# Working a nanobody against a TlpA family protein

The starting design was a nanobody (VHH) modelled against a TlpA family protein disulfide reductase from Alphaproteobacteria.

Target sequence: MARFKLAAPRKPMPDLEFLDADDKPMHLADLTGKVRLINLWATWCAPCVKEMPSLDRLQAALPKDQFLVLPISLDGPSKAKVAPFYRERKLDHLGIYFDKGRKAMSVLDVSLLPTSILVDRGGREVGRLEGDADWDAPEAIALIKAAM

Starting nanobody: QVQLVETGGGLVQAGGSLRLSCAASGRTLSDDFMAWFRQAPGTEREFVALIAYNGLTMYADSVKGRFVISRDNDKNMAYLQMNSLKSEDTAIYYCGATDVFLFDESEWVYAIDYWGQGTQVTVSS

The two are predicted to dock like this:
Amino acid sequence: MARFKLAAPRKPMPDLEFLDADDKPMHLADLTGKVRLINLWATWCAPCVKEMPSLDRLQAALPKDQFLVLPISLDGPSKAKVAPFYRERKLDHLGIYFDKGRKAMSVLDVSLLPTSILVDRGGREVGRLEGDADWDAPEAIALIKAAM
Amino acid sequence: QVQLVETGGGLVQAGGSLRLSCAASGRTLSDDFMAWFRQAPGTEREFVALIAYNGLTMYADSVKGRFVISRDNDKNMAYLQMNSLKSEDTAIYYCGATDVFLFDESEWVYAIDYWGQGTQVTVSS
């Protein structure tokens, strides 16, 4: 059963540099103003793959100007693995992002895939969930809306 | 060992208000959710509201807009302001605490680590 653990008190997220689908550098700090769900995953991670459709449905259910799922792939620097995976599963609402320099797990203090971290509009961690979940469950949507 | 003690229950006329308090002792619940549940005779405990140490709040649909949960972290207290009370709000109200949130509301009652003894709220017409 999916167990969301509270970050209490809320703590500023460390900044993380990562890449978008076009290899353009991005920083978590530049996304202030949106609630973010950071998801660390890889194509070789079976529970990660299992939950990806629910993350896509979650993104579709909430307004993109207020909420963003960030599925950051740890498949290394190559898009060639991730783009076909998105096409095969028709992940039409999720963006494609990559870890840069294999730093995301250490920077975010993550030891298990998948791990999802909910970040409020001000850039503070609300909490995190280790393992896969049904992210379009009514309770998950309600949790994210409460953080908005 | 954590103890939760509810106060503030009583008899109130429909349309009235009550404020429940929950005092926690034994340790600070610095990584927790504090929650209110209620139970009418012959029913199971049902979720009412929760508040996290970090200020996040959630409500059951049946009480949204009428009840307000709050907490004072320095005093280790949670509060439930109940407005526009209806006869269907009559129940024993229980304070609970847990450090985990489940993606299945039907399981929330089982995730509570600590319960108070409850306080009766009776709404008369």
């Amino acid at each position: 059963m999916a167990r969301f653990k509270l970050a209490a008190p809320r703590k500023p997220m460390p900044d993380l540099e990562f890449l978008d689908a076009d290899d353009k550098p991005m920083h978590l700090a530049d996304l202030t103003g949106k609630v973010r769900l950071i998801n660390l995953w890889a194509t070789w991670c079976a529970p990660c793959v299992k939950e990806m459709p629910s993350l896509d449905r979650l993104q579709a259910a909430l307004p993109k100007d207020q909420f963003l799922v960030l599925p950051i792939s740890l498949d290394g620097p190559s898009k060639a693995k991730v783009a076909p995976f998105y096409r095969e599963r028709k992940l039409d609402h999720l963006g494609i992002y990559f870890d840069k320099g294999r730093k995301a797990m250490s920077v975010l203090d993550v030891s298990l895939l998948p791990t999802s971290i909910l970040v409020d509009r001000g850039g503070r961690e609300v909490g995190r969930l280790e393992g896969d979940a049904d992210w379009d469950a009514p309770e998950a949507i309600a949790l994210i809306k409460a953080a908005m | 060992q954590v103890q939760l003690v509810e106060t503030g229950g009583g008899l109130v006329q429909a349309g009235g208000s009550l404020r429940l308090s929950c005092a926690a002792s034994g340790r600070t619940l610095s990584d927790d959710f504090m929650a209110w549940f209620r139970q009418a005779p012959g029913t199971e405990r049902e979720f009412v509201a929760l508040i996290a140490y970090n200020g996040l709040t959630m409500y059951a649909d049946s009480v949204k807009g009428r009840f307000v949960i709050s907490r004072d972290n320095d005093k280790n207290m949670a509060y439930l302001q109940m407005n526009s009370l209806k006869s269907e709000d009559t129940a024993i109200y229980y304070c609970g605490a847990t450090d985990v949130f489940l993606f299945d509301e039907s399981e929330w009652v089982y995730a509570i680590d600590y319960w108070g003894q409850g306080t009766q709220v009776t709404v008369s017409s």

Residues are numbered sequentially along each chain, without an antibody scheme. All structures and binding outcomes here were computed, not measured.

The binder sat across the target's N-terminal stretch and C-terminal helix. In CDR3, F101 made a backbone hydrogen bond with target F4, while F103 lay among nonpolar target residues including L129, W135 and L143. CDR2 met the helix around A142 and A146, and F33 of CDR1 rested against target L6.

## Trial 1: Y to W at position 53

Binder Y53, in CDR2, only grazed target L6. With tryptophan there, predicted binding was improved, and this became the running best. W53 reached target L6, R10, V126, L143 and A146, so the larger ring probably covered a mostly nonpolar patch more fully.

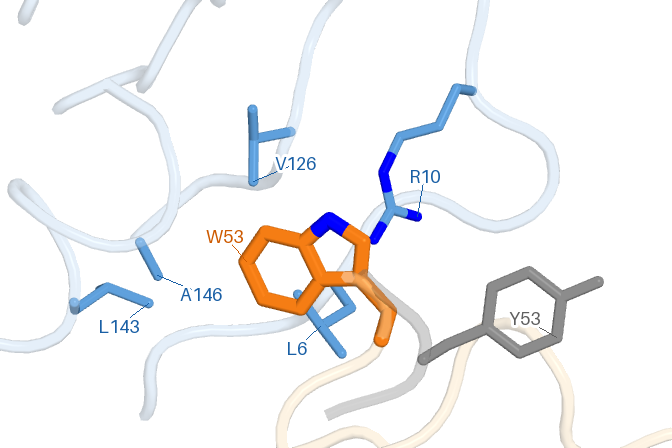
Y to W at position 53 is shown near target L6, R10 and V126, with the old side chain gray, the new orange and the target blue. The close-ups each come from a single predicted structure, whose polar contacts are dashed; the text follows the consensus of the predictions, so the two can differ.

## Trial 2: A to S at position 111

Binder A111, in CDR3, had no lasting contact with the target. Predicted affinity fell sharply with serine, and the swap was dropped. The variant could not be placed reliably. Contacts do not explain this, though the alanine may support the loop's shape.

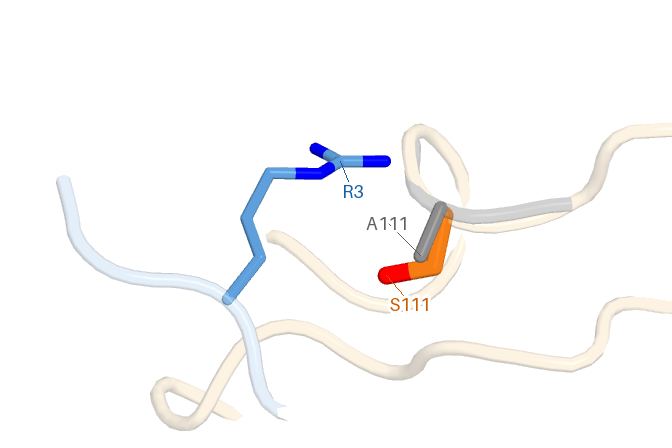
A to S at position 111 is overlaid on the earlier pose, with target R3.

## Trial 3: D to Y at position 104

Binder D104 lay close to target E139, another negative charge. Tyrosine was predicted to be very harmful and was not kept. No dependable binding mode emerged; perhaps the bulky ring cost more than removing the repulsion gained.

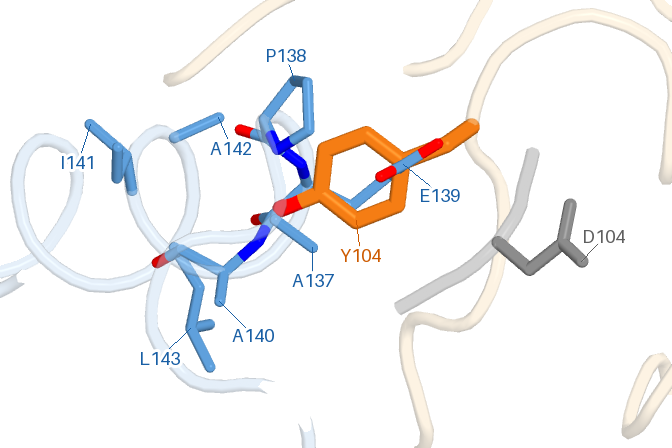
D to Y at position 104 is overlaid on the earlier pose, beside target A137 through L143.

## Trial 4: F to N at position 33, L to P at position 102, F to Q at position 103

Binder F33 touched target L6, L102 touched R3, and F103 nestled among L129, A133, W135, E139, A140 and L143. Together the swaps were expected to reduce affinity greatly, so the running best stood. The variant's placement was uncertain. Losing two aromatic rings and constraining the backbone with proline could each have contributed.

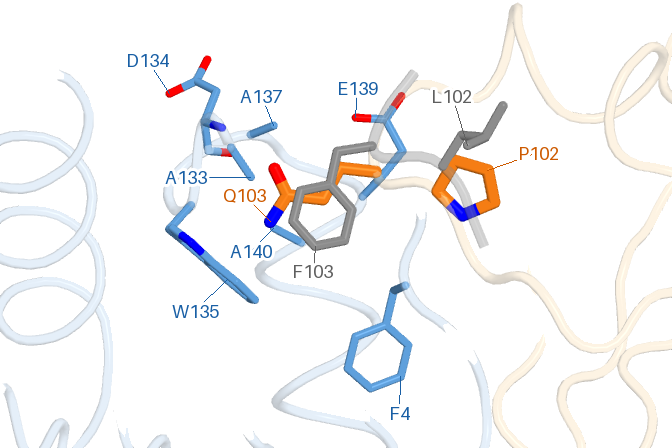
The swaps at positions 102 and 103 are overlaid on the earlier pose, near target F4, W135 and A140.

## Trial 5: L to V at position 56

Binder L56 leaned on A142 and A146 of the target helix. Predicted affinity rose with valine, which was carried forward. V56 touched only A146, and binder N54 lost its contact with that residue, so the contacts do not account for the gain.

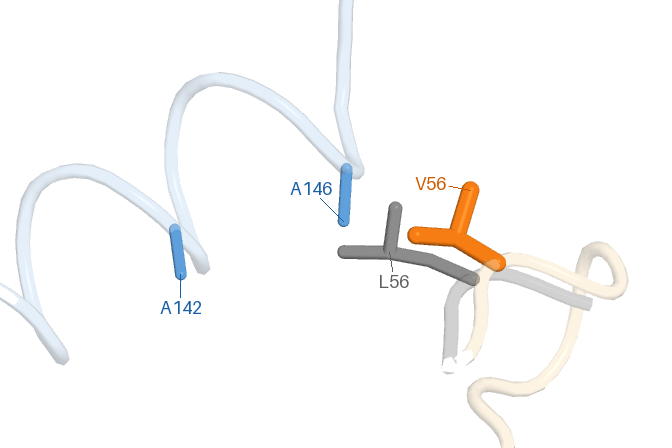
L to V at position 56 is shown with target A142 and A146.

## Trial 6: W to F at position 53

In the running best, W53 contacted target L6, R10 and V126. Phenylalanine reduced predicted binding, so tryptophan stayed. F53 kept those partners and added A146 and A147, while binder N54 regained A146. Tryptophan's broader surface may matter more than the number of neighbours reached.

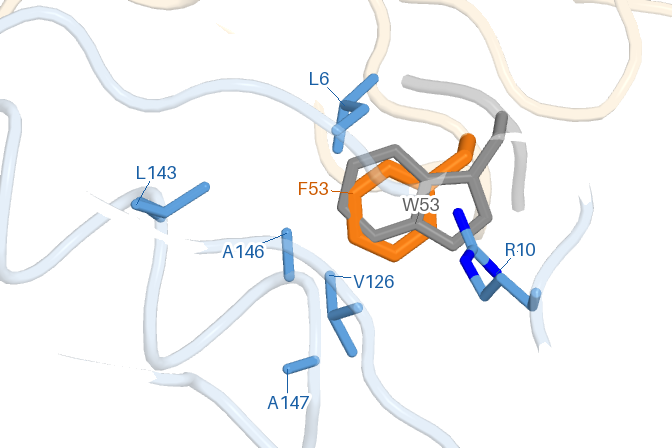
W to F at position 53 is shown with target L6, R10, V126, A146 and A147.

## Trial 7: V to I at position 100

Binder V100 lay against target R3. Isoleucine was predicted to be harmless but no real help, and was not adopted here. It also reached target K5, though brushing that flexible side chain apparently added little.

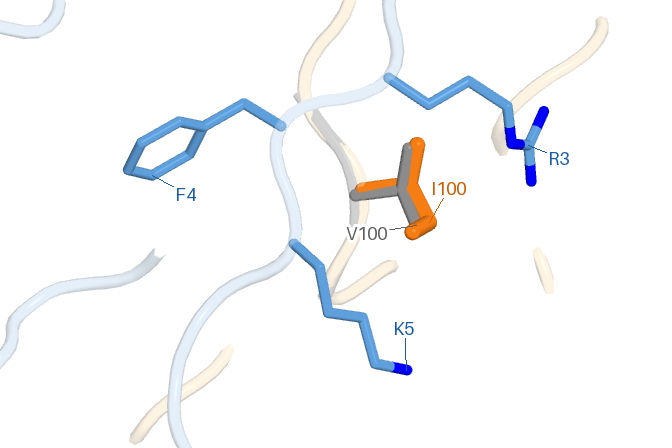
V to I at position 100 is shown beside target R3, F4 and K5.

## Trial 8: F to M at position 33

Binder F33 rested on target L6. With methionine, predicted affinity fell steeply, and the swap was discarded. M33 still touched L6, and binder N54 picked up A146, so no lost partner explains the fall. The rigid ring may fit better or brace the neighbouring loops.

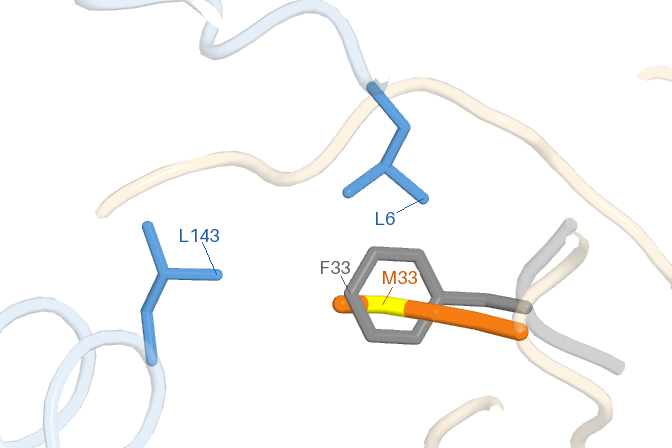
F to M at position 33 is shown with target L6 and L143.

## Trial 9: V to T at position 56

Binder V56 contacted target A146. Threonine left predicted binding essentially unchanged, and valine remained. T56 made the same contact, suggesting that this spot tolerates a hydroxyl on a similarly shaped side chain.

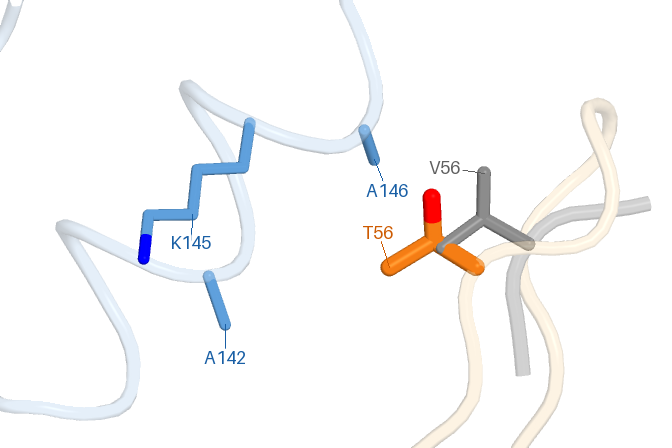
V to T at position 56 is shown with target A142, K145 and A146.

## Trial 10: V to Y at position 56

The same valine, touching only target A146, was next replaced by tyrosine. This swap was expected to enhance affinity and entered the running best. Y56 spanned target A142, K145 and A146, and binder W53 regained A146. A flat ring may lie well along the alanines and the lysine's hydrocarbon stem. Size alone is no explanation, since valine had outdone leucine.

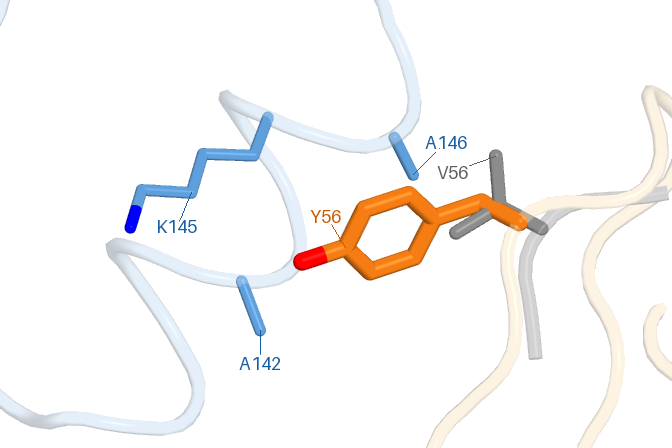
V to Y at position 56 is shown against target A142, K145 and A146.

## Trial 11: D to R at position 99, V to I at position 100, Y to N at position 110

Binder D99 touched target K5 and L6, forming a salt bridge with the first and a backbone hydrogen bond with the second. V100 touched R3, and Y110 had no persistent target partner. The combination was predicted to be helpful, and all three swaps were carried forward.

R99 gave up the salt bridge, kept the backbone bond and lay against target L6 and A8. I100 added K5, while N110 stayed off the target. Elsewhere, binder F101 gained contact with F4, W53 lost A146, and D31 lost a backbone hydrogen bond to R10. Isoleucine alone had made little difference, which points toward the other swaps, but neither was isolated.

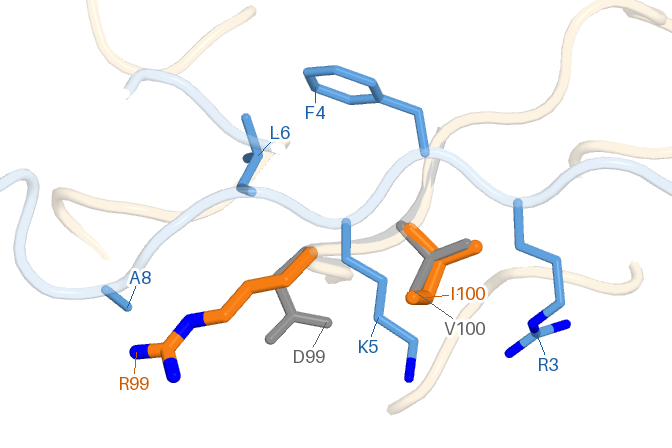
The swaps at positions 99 and 100 are shown along target R3 through L6 and A8.

## Trial 12: W to M at position 53

Binder W53 still bridged target L6, R10 and V126. Methionine was predicted to be very harmful and was set aside. M53 retained only L6, although binder N54 gained A146 and Y56 gained A142. A slender chain apparently could not cover this patch.

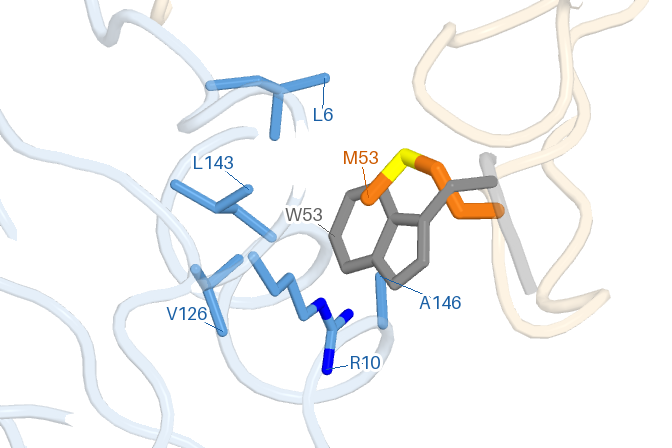
W to M at position 53 is shown with target L6, R10 and V126.

## Trial 13: E to Q at position 105

Binder E105 lay against target E139 and made a backbone hydrogen bond to it. Predicted affinity held about level with glutamine, leaving the running best as it was. Q105 preserved both interactions, which probably depend little on side-chain charge.

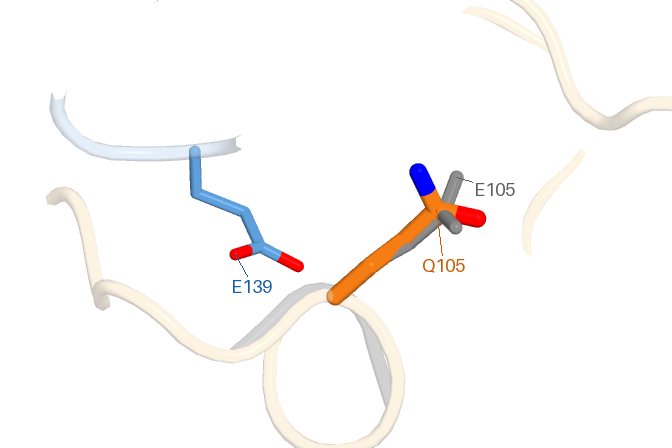
E to Q at position 105 is shown with target E139.

## Trial 14: D to L at position 32, F to Y at position 33, F to Y at position 101

Binder D32 skimmed target L6, and F33 rested on it. F101 bonded to the F4 backbone and touched F4, E139 and L143. Predicted binding was greatly reduced, and none of the swaps was retained. No trustworthy arrangement was found. Added hydroxyls may suit these nonpolar surroundings poorly, but the leucine could also be responsible.

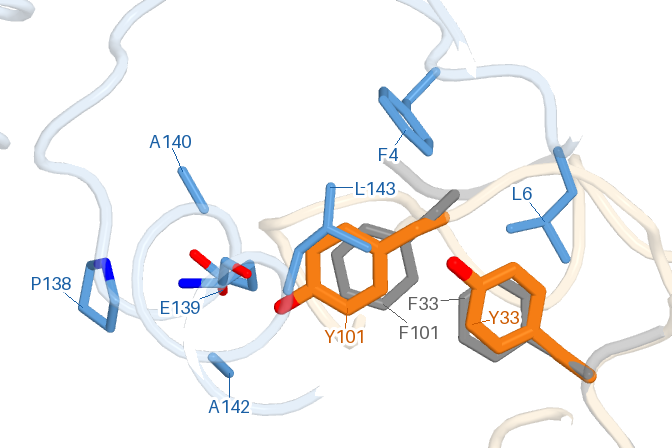
The swaps at positions 33 and 101 are overlaid on the earlier pose, near target F4, L6 and L143.

## Trial 15: I to K at position 100, F to L at position 101, D to N at position 104

Binder I100 touched target R3 and K5, F101 lay against F4, E139 and L143, and D104 touched M1 near E139. Predicted affinity fell a long way, and the running best stayed. With the complex's geometry uncertain, a lysine between positive target residues and the loss of a ring are plausible but unseparated causes.

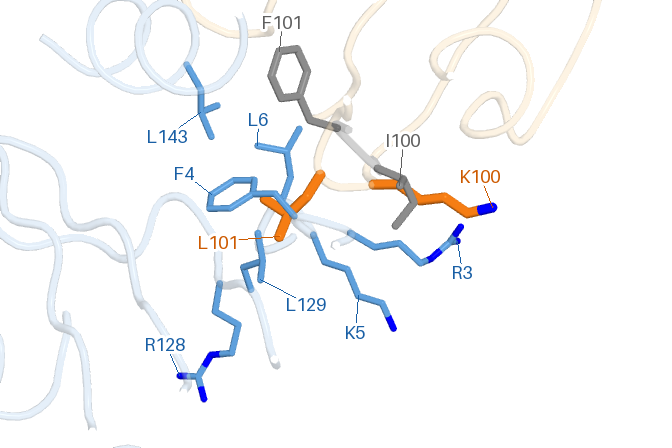
The swaps at positions 100 and 101 are overlaid on the earlier pose, near target R3, F4, K5 and L143.

## Trial 16: F to N at position 103

Binder F103 sat among target L129, A133, W135, A140 and L143. Asparagine was expected to reduce affinity severely and was not taken up. The nanobody shifted to a different pose, where N103 touched target M105 and S111 and bonded to the S111 backbone. This suggests that the phenylalanine anchored the original pose.

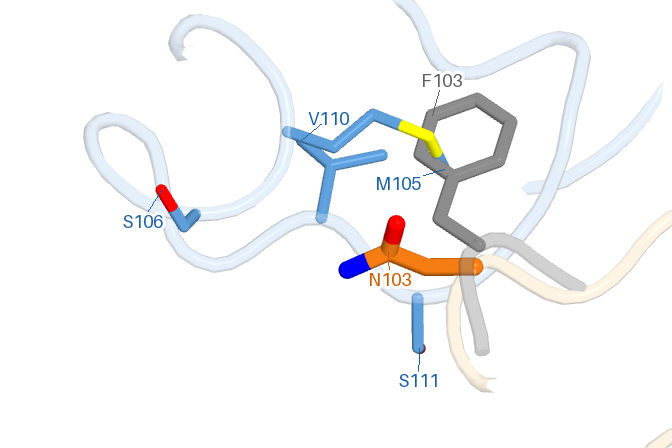
F to N at position 103 is shown near target M105 and S111, with the old binder overlaid on the new pose.

## Trial 17: W to Y at position 53, Y to L at position 56, V in place of I at position 100

Binder W53 touched target L6, R10 and V126, Y56 touched K145 and A146, and I100 touched R3 and K5. Restoring these three starting residues greatly reduced predicted binding, so the running best was kept. Y53 held the same partners, L56 traded K145 for A142, and V100 lost K5. Binder F103 gained F4, but R99 and E105 lost close contact with L6 and E139, respectively. Earlier single swaps suggest that the CDR2 changes mattered most.

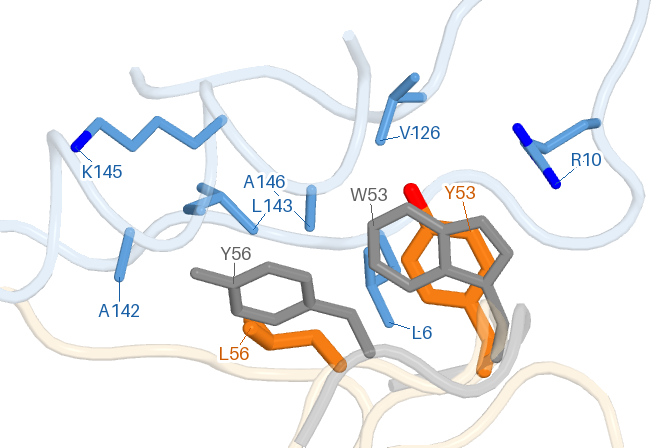
The swaps at positions 53 and 56 are shown with target L6, R10, V126, A142, K145 and A146.

## The final design

The overall best came from trial 11 and carried W53, Y56, R99, I100 and N110. Its interface was modelled with confidence, and its predicted binding was greatly improved over the start.

Final nanobody: QVQLVETGGGLVQAGGSLRLSCAASGRTLSDDFMAWFRQAPGTEREFVALIAWNGYTMYADSVKGRFVISRDNDKNMAYLQMNSLKSEDTAIYYCGATRIFLFDESEWVNAIDYWGQGTQVTVSS

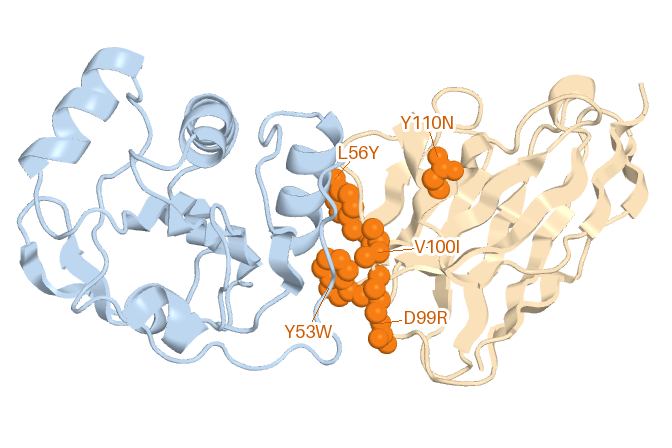
The final complex is shown with the target pale blue, the binder pale orange and the changed side chains as orange spheres.

## What the target wants

The predictions favor aromatic side chains at the main binder positions: F103 in the nonpolar cluster around target W135, F33 against L6, W53 across L6, R10 and V126, and Y56 along the helix at K145 and A146. They also favor a CDR3 whose backbone pairs with target F4 and L6 through positions 101 and 99, although F101 was never varied alone. Arginine at 99, isoleucine at 100 and asparagine at 110 were favored as a set, and the salt bridge to target K5 appeared dispensable.

Valine or isoleucine served equally at binder position 100, as did glutamate or glutamine at 105. The predictions argue against smaller residues at 53, methionine at 33, a small polar residue at 103, tyrosine at 104, and serine at 111, even though that last position made no steady contact with the target.